# Shaping a minibinder against phosphoheptose isomerase

The binder covers a patch of phosphoheptose isomerase made of helices and short loops, where hydrophobic side chains lie among charged ones and exposed backbone. Structures and binding outcomes alike are computed here, so experiments might tell a different story.

Target sequence: MTDPEKEADKYLKKVADTINKIDRKKIAQLTDLMLTTYQKNGTIYIFGNGGSAANASHMTGDIIKDYSYGRKKRFKAICLSDNTPALMAYANDVSYEDVFVEQLKNFLDKDDLVIGISGSGNSMNVVKALLYAKEKGAKTVAFCGFDGGKIRGIADLALHAEINDMEVSEDVHLALAHCAKRIISKKIPPEK

Starting binder, 91 residues: SERSPRLGKPTPEDLAVDARADAVMDRMYPMIARLHDRTDASPEEIERQRKELARLLRRLEESIFAGDNAAIRALIAESEAFLAELEAEEQ

A model of the two together, with the target as the first chain:
């Protein structure tokens, strides 16, 4: 019944097929938003839950180090999934739905970029944070999977892995993040 | 003021108001998605409409969080009027 080689092939084909469907214009638009934020000295906020929290943290680390090292003017980024005490305090004392939006209230400026990651697109802490960012005039990006959920419609730009699979969505999202990193490196090479 | 969802057991009125708010938000989220996908109006007008829906959704969430039934009812009415306007434009 279960054949590990057939199961591996099925999974890897899902990832490859989903990646191949991604609209390259959306990736270009993501890089344009990131560069505009950089030019305005804005901060990029990234957040998500579970595997998407790991993706958010990874993307943030890449922006802080790989986008920035060797430049006089550096990219600024904060992962709102990284501060365990803040997450735990808000989840315990307020609600888990508010753990990201409440952090944005401390920092967000209209020149900033806000990136929410939710495979379902319906994670309410991501929804609430994106609604807040949009009301405050910041640019918003959603990384989503499945049917895109609520965040696909809310965000200014949606990077949508069109697959009913949480793990494939997460793999695709990280691939898109690395793609954006390479594009930006070529568009604005580091100073010598 | 204090952070807090409704403290203690919600009253029947609280449940009814929350249910009405949920119902209107269930119409607003699909409307934002339809506006996102729209290509037959100016990008500036679409963005204005999406920003207004986002504002109403956010105000509803804040008012539900605060347990402010009067604010929730006012926002439901405002949201229903705006949805009717947007739905008429889809005709």

Each round applies its substitutions to the running best, which is initially the starting binder.

## Round 1

What happens when p.His36Trp in the binder's first helix joins p.Arg50Ile in its second?

The modelled interaction gets weaker. Binder His36 rests against target Gly153, while Arg50 hydrogen-bonds to the target backbone at Gly153, Ile154 and Ala155. An isoleucine side chain cannot make those bonds, and tryptophan may be too bulky, but the variant has no reliable placement to confirm either idea.

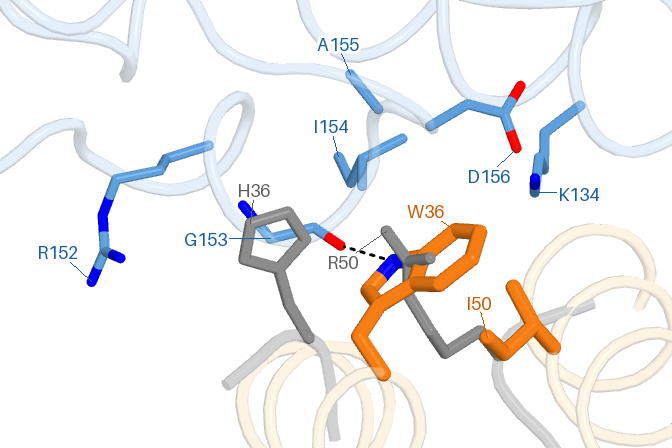
Binder p.His36Trp and p.Arg50Ile near target Lys134 and Arg152 to Asp156, with old side chains gray, new ones orange and target residues blue. Dashes in these pictures mark polar contacts in a single prediction; the text counts only contacts that most of the models share.

## Round 2

How does the starting binder respond to p.Tyr29Gln with p.Arg50His?

The pair is predicted to weaken binding greatly. Binder Tyr29, in the first helix, lies against target Val127 and Lys150. Glutamine lacks its ring, and histidine lacks arginine's reach toward the target backbone. Either loss could matter, and the new contacts are uncertain.

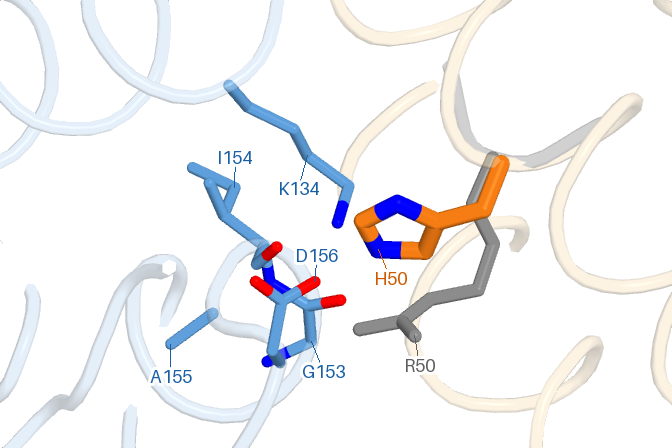
Binder p.Arg50His, overlaid on the earlier pose, near target Lys134 and Gly153 to Asp156.

## Round 3

What about p.Tyr29Phe and p.Asp37His, both in the first helix?

This variant is far inferior by the score. Phenylalanine keeps the ring but drops the hydroxyl, while histidine removes the negative charge that pairs binder Asp37 with target Arg152. No dependable bound arrangement emerges, and the two effects cannot be separated.

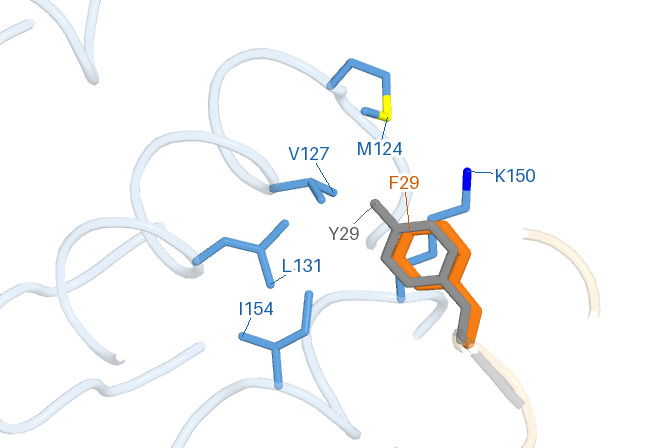
Binder p.Tyr29Phe, overlaid on the earlier pose, near target Val127, Lys150 and Ile154.

## Round 4

Does reversing a charge in the second helix with p.Arg59Asp make a difference?

It is predicted to weaken binding. Binder Arg59 only grazes target Glu135, but charges act at a distance, so an aspartate might repel that glutamate. This remains an inference, since the variant's position on the target is unresolved.

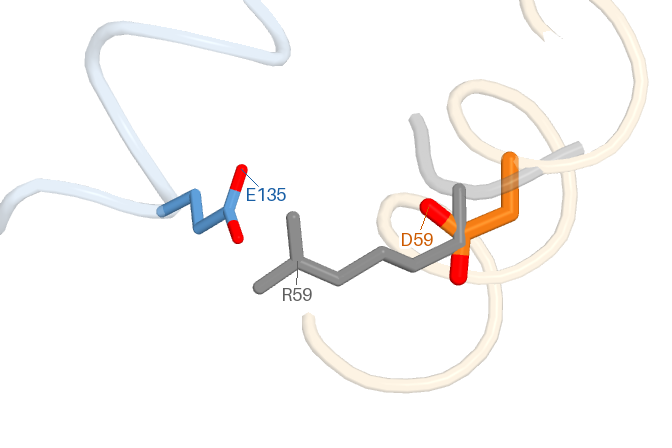
Binder p.Arg59Asp beside target Glu135.

## Round 5

What does p.Tyr29Gln do by itself?

The modelled interaction gets much weaker. The variant cannot be placed with confidence, but a small, polar amide probably cannot replace the broad ring that covers target Val127 and Lys150. This substitution alone could account for a drop like that in round 2.

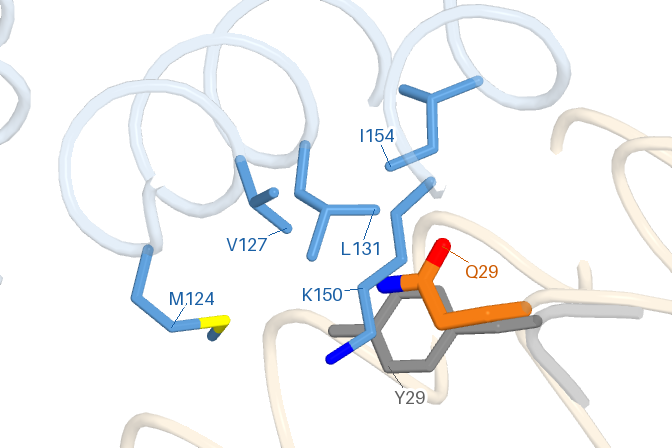
Binder p.Tyr29Gln, overlaid on the earlier pose, near target Val127, Lys150 and Ile154.

## Round 6

How does the binder fare with p.Asp37Gln?

It is expected to be a much weaker binder. Glutamine is polar but neutral, so it cannot keep the salt bridge to target Arg152. Losing that attraction is a plausible cause in this design, although glutamine's own contacts are unknown.

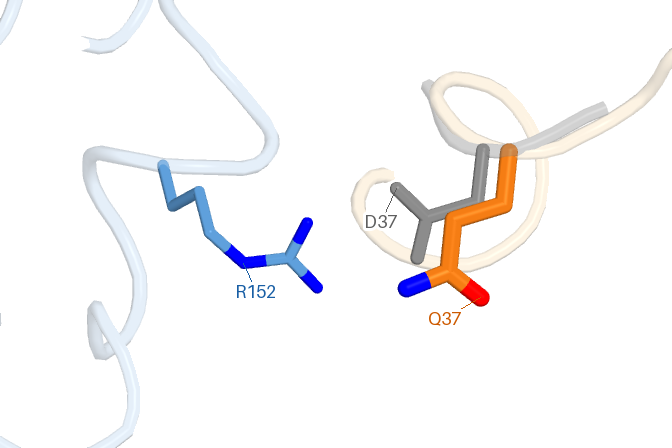
Binder p.Asp37Gln, overlaid on the earlier pose, beside target Arg152.

## Round 7

What if p.Leu57Phe exchanges one hydrophobic side chain for another in the second helix?

Predicted binding weakens sharply. Binder Leu57 sits against target Leu131, and a larger, rigid ring may not fit the same space. Without a trustworthy model of the bound variant, crowding is only a possibility.

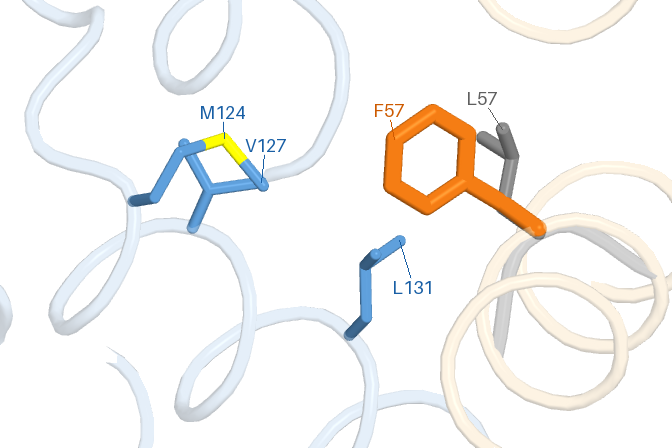
Binder p.Leu57Phe, overlaid on the earlier pose, near target Met124, Val127 and Leu131.

## Round 8

What follows from p.His36Lys in the first helix?

The modelled interaction gets much stronger, and this variant becomes the running best. Like histidine, binder Lys36 touches target Gly153, but it also hydrogen-bonds to the backbone of target Arg152 and Ala155. Its long, flexible chain probably brings the amino group within reach of exposed carbonyls.

Other contacts shift too. Binder Ala33 replaces Ile32 against target Gly153, and binder Ala54 meets target Leu131 and Glu135, while binder Arg58 stops packing against that glutamate. The salt bridge from binder Asp37 to target Arg152 disappears, so it seems dispensable once Lys36 is present.

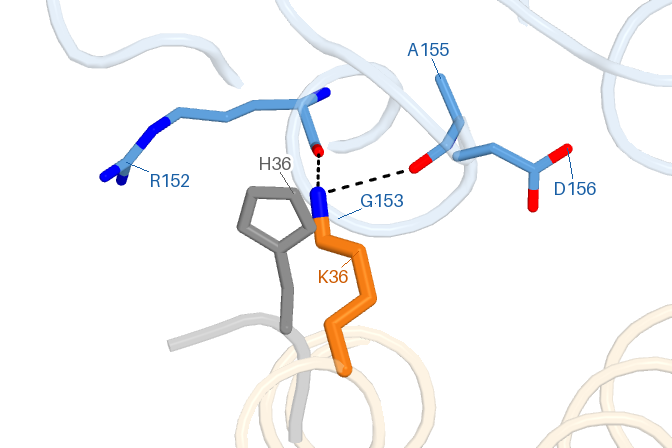
Binder p.His36Lys with target Arg152, Gly153, Ala155 and Asp156.

## Round 9

With Lys36 carried forward, what does p.Ser63Gly do to the binder?

Predicted binding stays about the same, and the substitution is not kept. Neither serine nor glycine makes lasting contact with the target from this second-helix position, which probably explains the indifference.

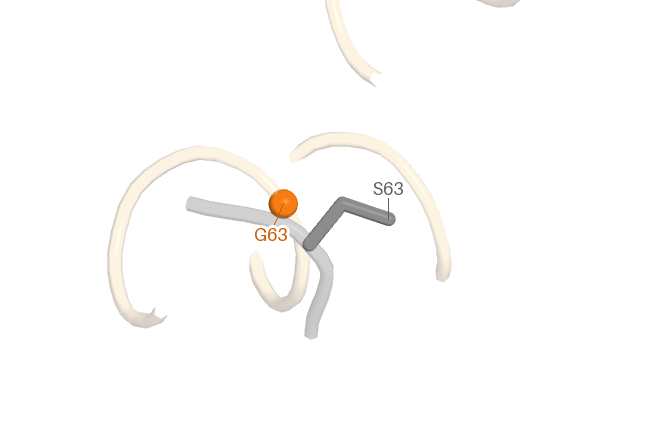
Binder p.Ser63Gly, with no target residue close enough to draw.

## Round 10

How does a negative charge introduced by p.Tyr29Glu play out?

By the score, it is far inferior to the running best. Binder Tyr29 now contacts target Ile154 as well as Val127 and Lys150. Glutamate could in principle pair with the lysine, but no convincing complex is predicted. As with glutamine, the likely cost is the ring's hydrophobic surface.

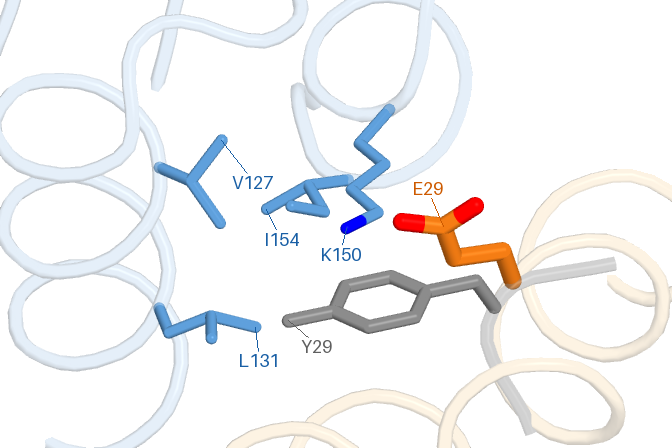
Binder p.Tyr29Glu, overlaid on the earlier pose, near target Val127, Lys150 and Ile154.

## Round 11

What comes of combining p.Arg3Ile, in a binder loop, with p.Arg50Lys?

The result is expected to be a far weaker binder. Binder Arg3 has no persistent target contact in the running best, whereas Arg50 bonds to the target backbone. Lysine keeps the charge but lacks arginine's spread of hydrogen-bond donors. That makes position 50 the likelier cause, though the paired change and uncertain geometry leave the matter open.

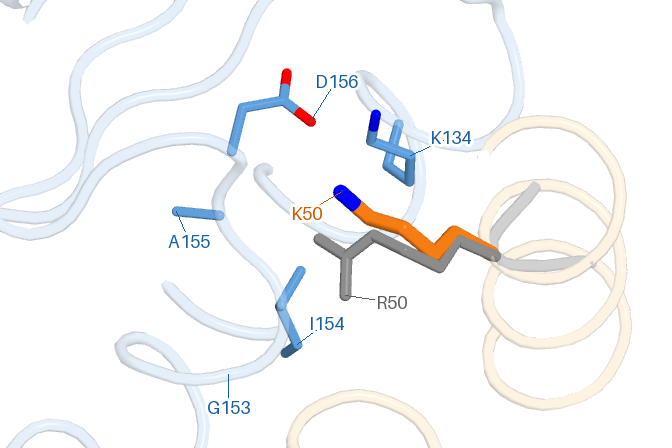
Binder p.Arg50Lys, overlaid on the earlier pose, near target Lys134 and Gly153 to Asp156.

## Round 12

What does the reverse exchange, p.Lys51Arg, do one position along?

It is predicted to strengthen binding, and joins Lys36 in the running best. Binder Lys51 leans on target Lys134. Arginine keeps that contact, reaches target Gly137 and hydrogen-bonds to the backbone of target Glu135, plausibly thanks to its longer, broader tip. Next door, binder Arg50 gains a salt bridge to target Asp156.

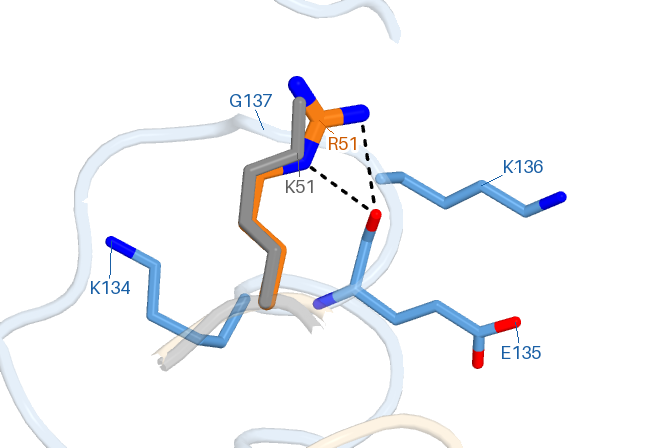
Binder p.Lys51Arg with target Lys134 to Gly137.

## Round 13

How do the second-helix neighbours p.Leu57Met and p.Arg58Phe fare together?

The pair is superior by the score, and both are carried forward. Binder Met57 keeps leucine's contact with target Leu131, and may adapt more readily than the phenylalanine of round 7. Binder Arg58 touches target Leu131 and Tyr132 and pairs with Glu135, but lies near the target's positive Lys105. Phe58 gives up both the salt bridge and the repulsion, and extends the packing to target Val101 and Lys128.

Binder Arg59 takes over the pairing with target Glu135, and binder Glu62 bridges to target Lys105, though close to the like-charged target Glu102. The wider packing may explain the gain, but neither substitution is tested alone.

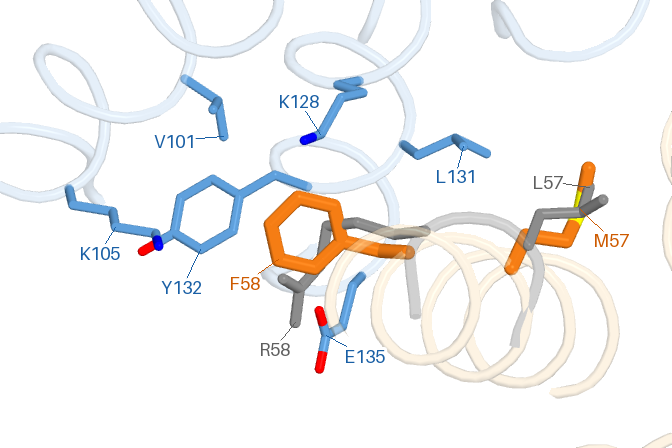
Binder p.Leu57Met and p.Arg58Phe with target Val101, Lys105, Lys128, Leu131, Tyr132 and Glu135.

## Round 14

What happens when p.Arg50Tyr replaces another arginine with a ring?

The modelled interaction gets much weaker. Binder Tyr50 lies against target Lys134 and Ile154, and bonds to the target backbone at Ile154, Ala155 and Asp156. However, arginine's bond to target Gly153 and its salt bridge to Asp156 are gone, and binder Ala54 loses touch with target Leu131 and Glu135. The new contacts apparently cannot make up for these losses.

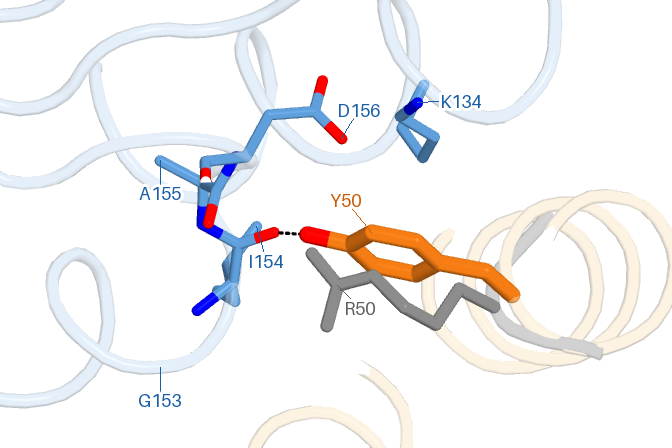
Binder p.Arg50Tyr with target Lys134 and Gly153 to Asp156.

## Round 15

Where does p.Arg50Val with p.Arg55Tyr lead?

It gives what is expected to be a much weaker binder. Valine's short side chain offers neither hydrogen bonds nor charge, while tyrosine replaces a binder arginine that rests on target Glu135. The bound geometry is uncertain and either change may contribute, though the result fits every other variant lacking Arg50.

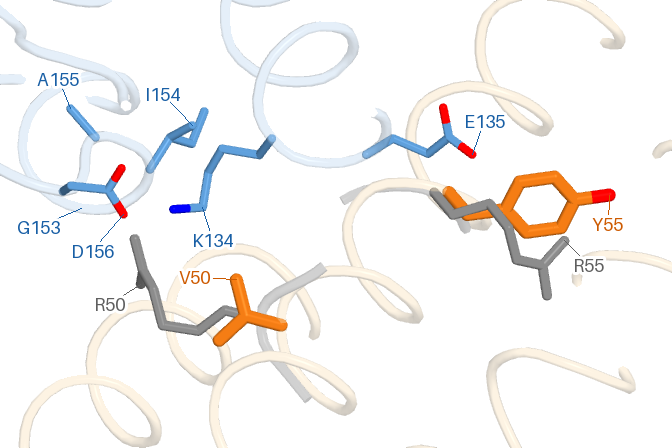
Binder p.Arg50Val and p.Arg55Tyr near target Lys134, Glu135 and Gly153 to Asp156.

## What this target wants from a binder

The overall best comes from round 13 and carries p.His36Lys, p.Lys51Arg, p.Leu57Met and p.Arg58Phe. It is predicted to bind far more strongly than the start, with a confidently modelled interface.

Final binder: SERSPRLGKPTPEDLAVDARADAVMDRMYPMIARLKDRTDASPEEIERQRRELARLMFRLEESIFAGDNAAIRALIAESEAFLAELEAEEQ

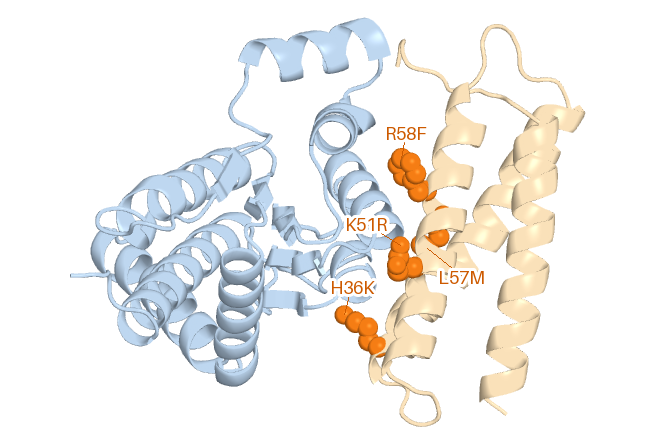
The whole final complex, with the target pale blue, the binder pale orange and side chains that differ from the start as orange spheres.

The predictions favor long, positive side chains that donate hydrogen bonds to the target's backbone. Binder Lys36 and Arg50 serve the target stretch from Arg152 to Asp156, and binder Arg51 reaches target Glu135.

They also favor well-fitted hydrophobic cover. Binder Tyr29 supplies a ring over target Val127 and Ile154, while the binder's flexible Met57 and aromatic Phe58 together cover target Leu131 and its surroundings.

The models disfavor glutamine or glutamate at binder position 29 and every tested design that replaces Arg50, even with lysine. In the starting binder, they also disfavor phenylalanine at 57, aspartate at 59 and loss of the charge at 37. On this surface, reach and shape appear to matter alongside chemical class.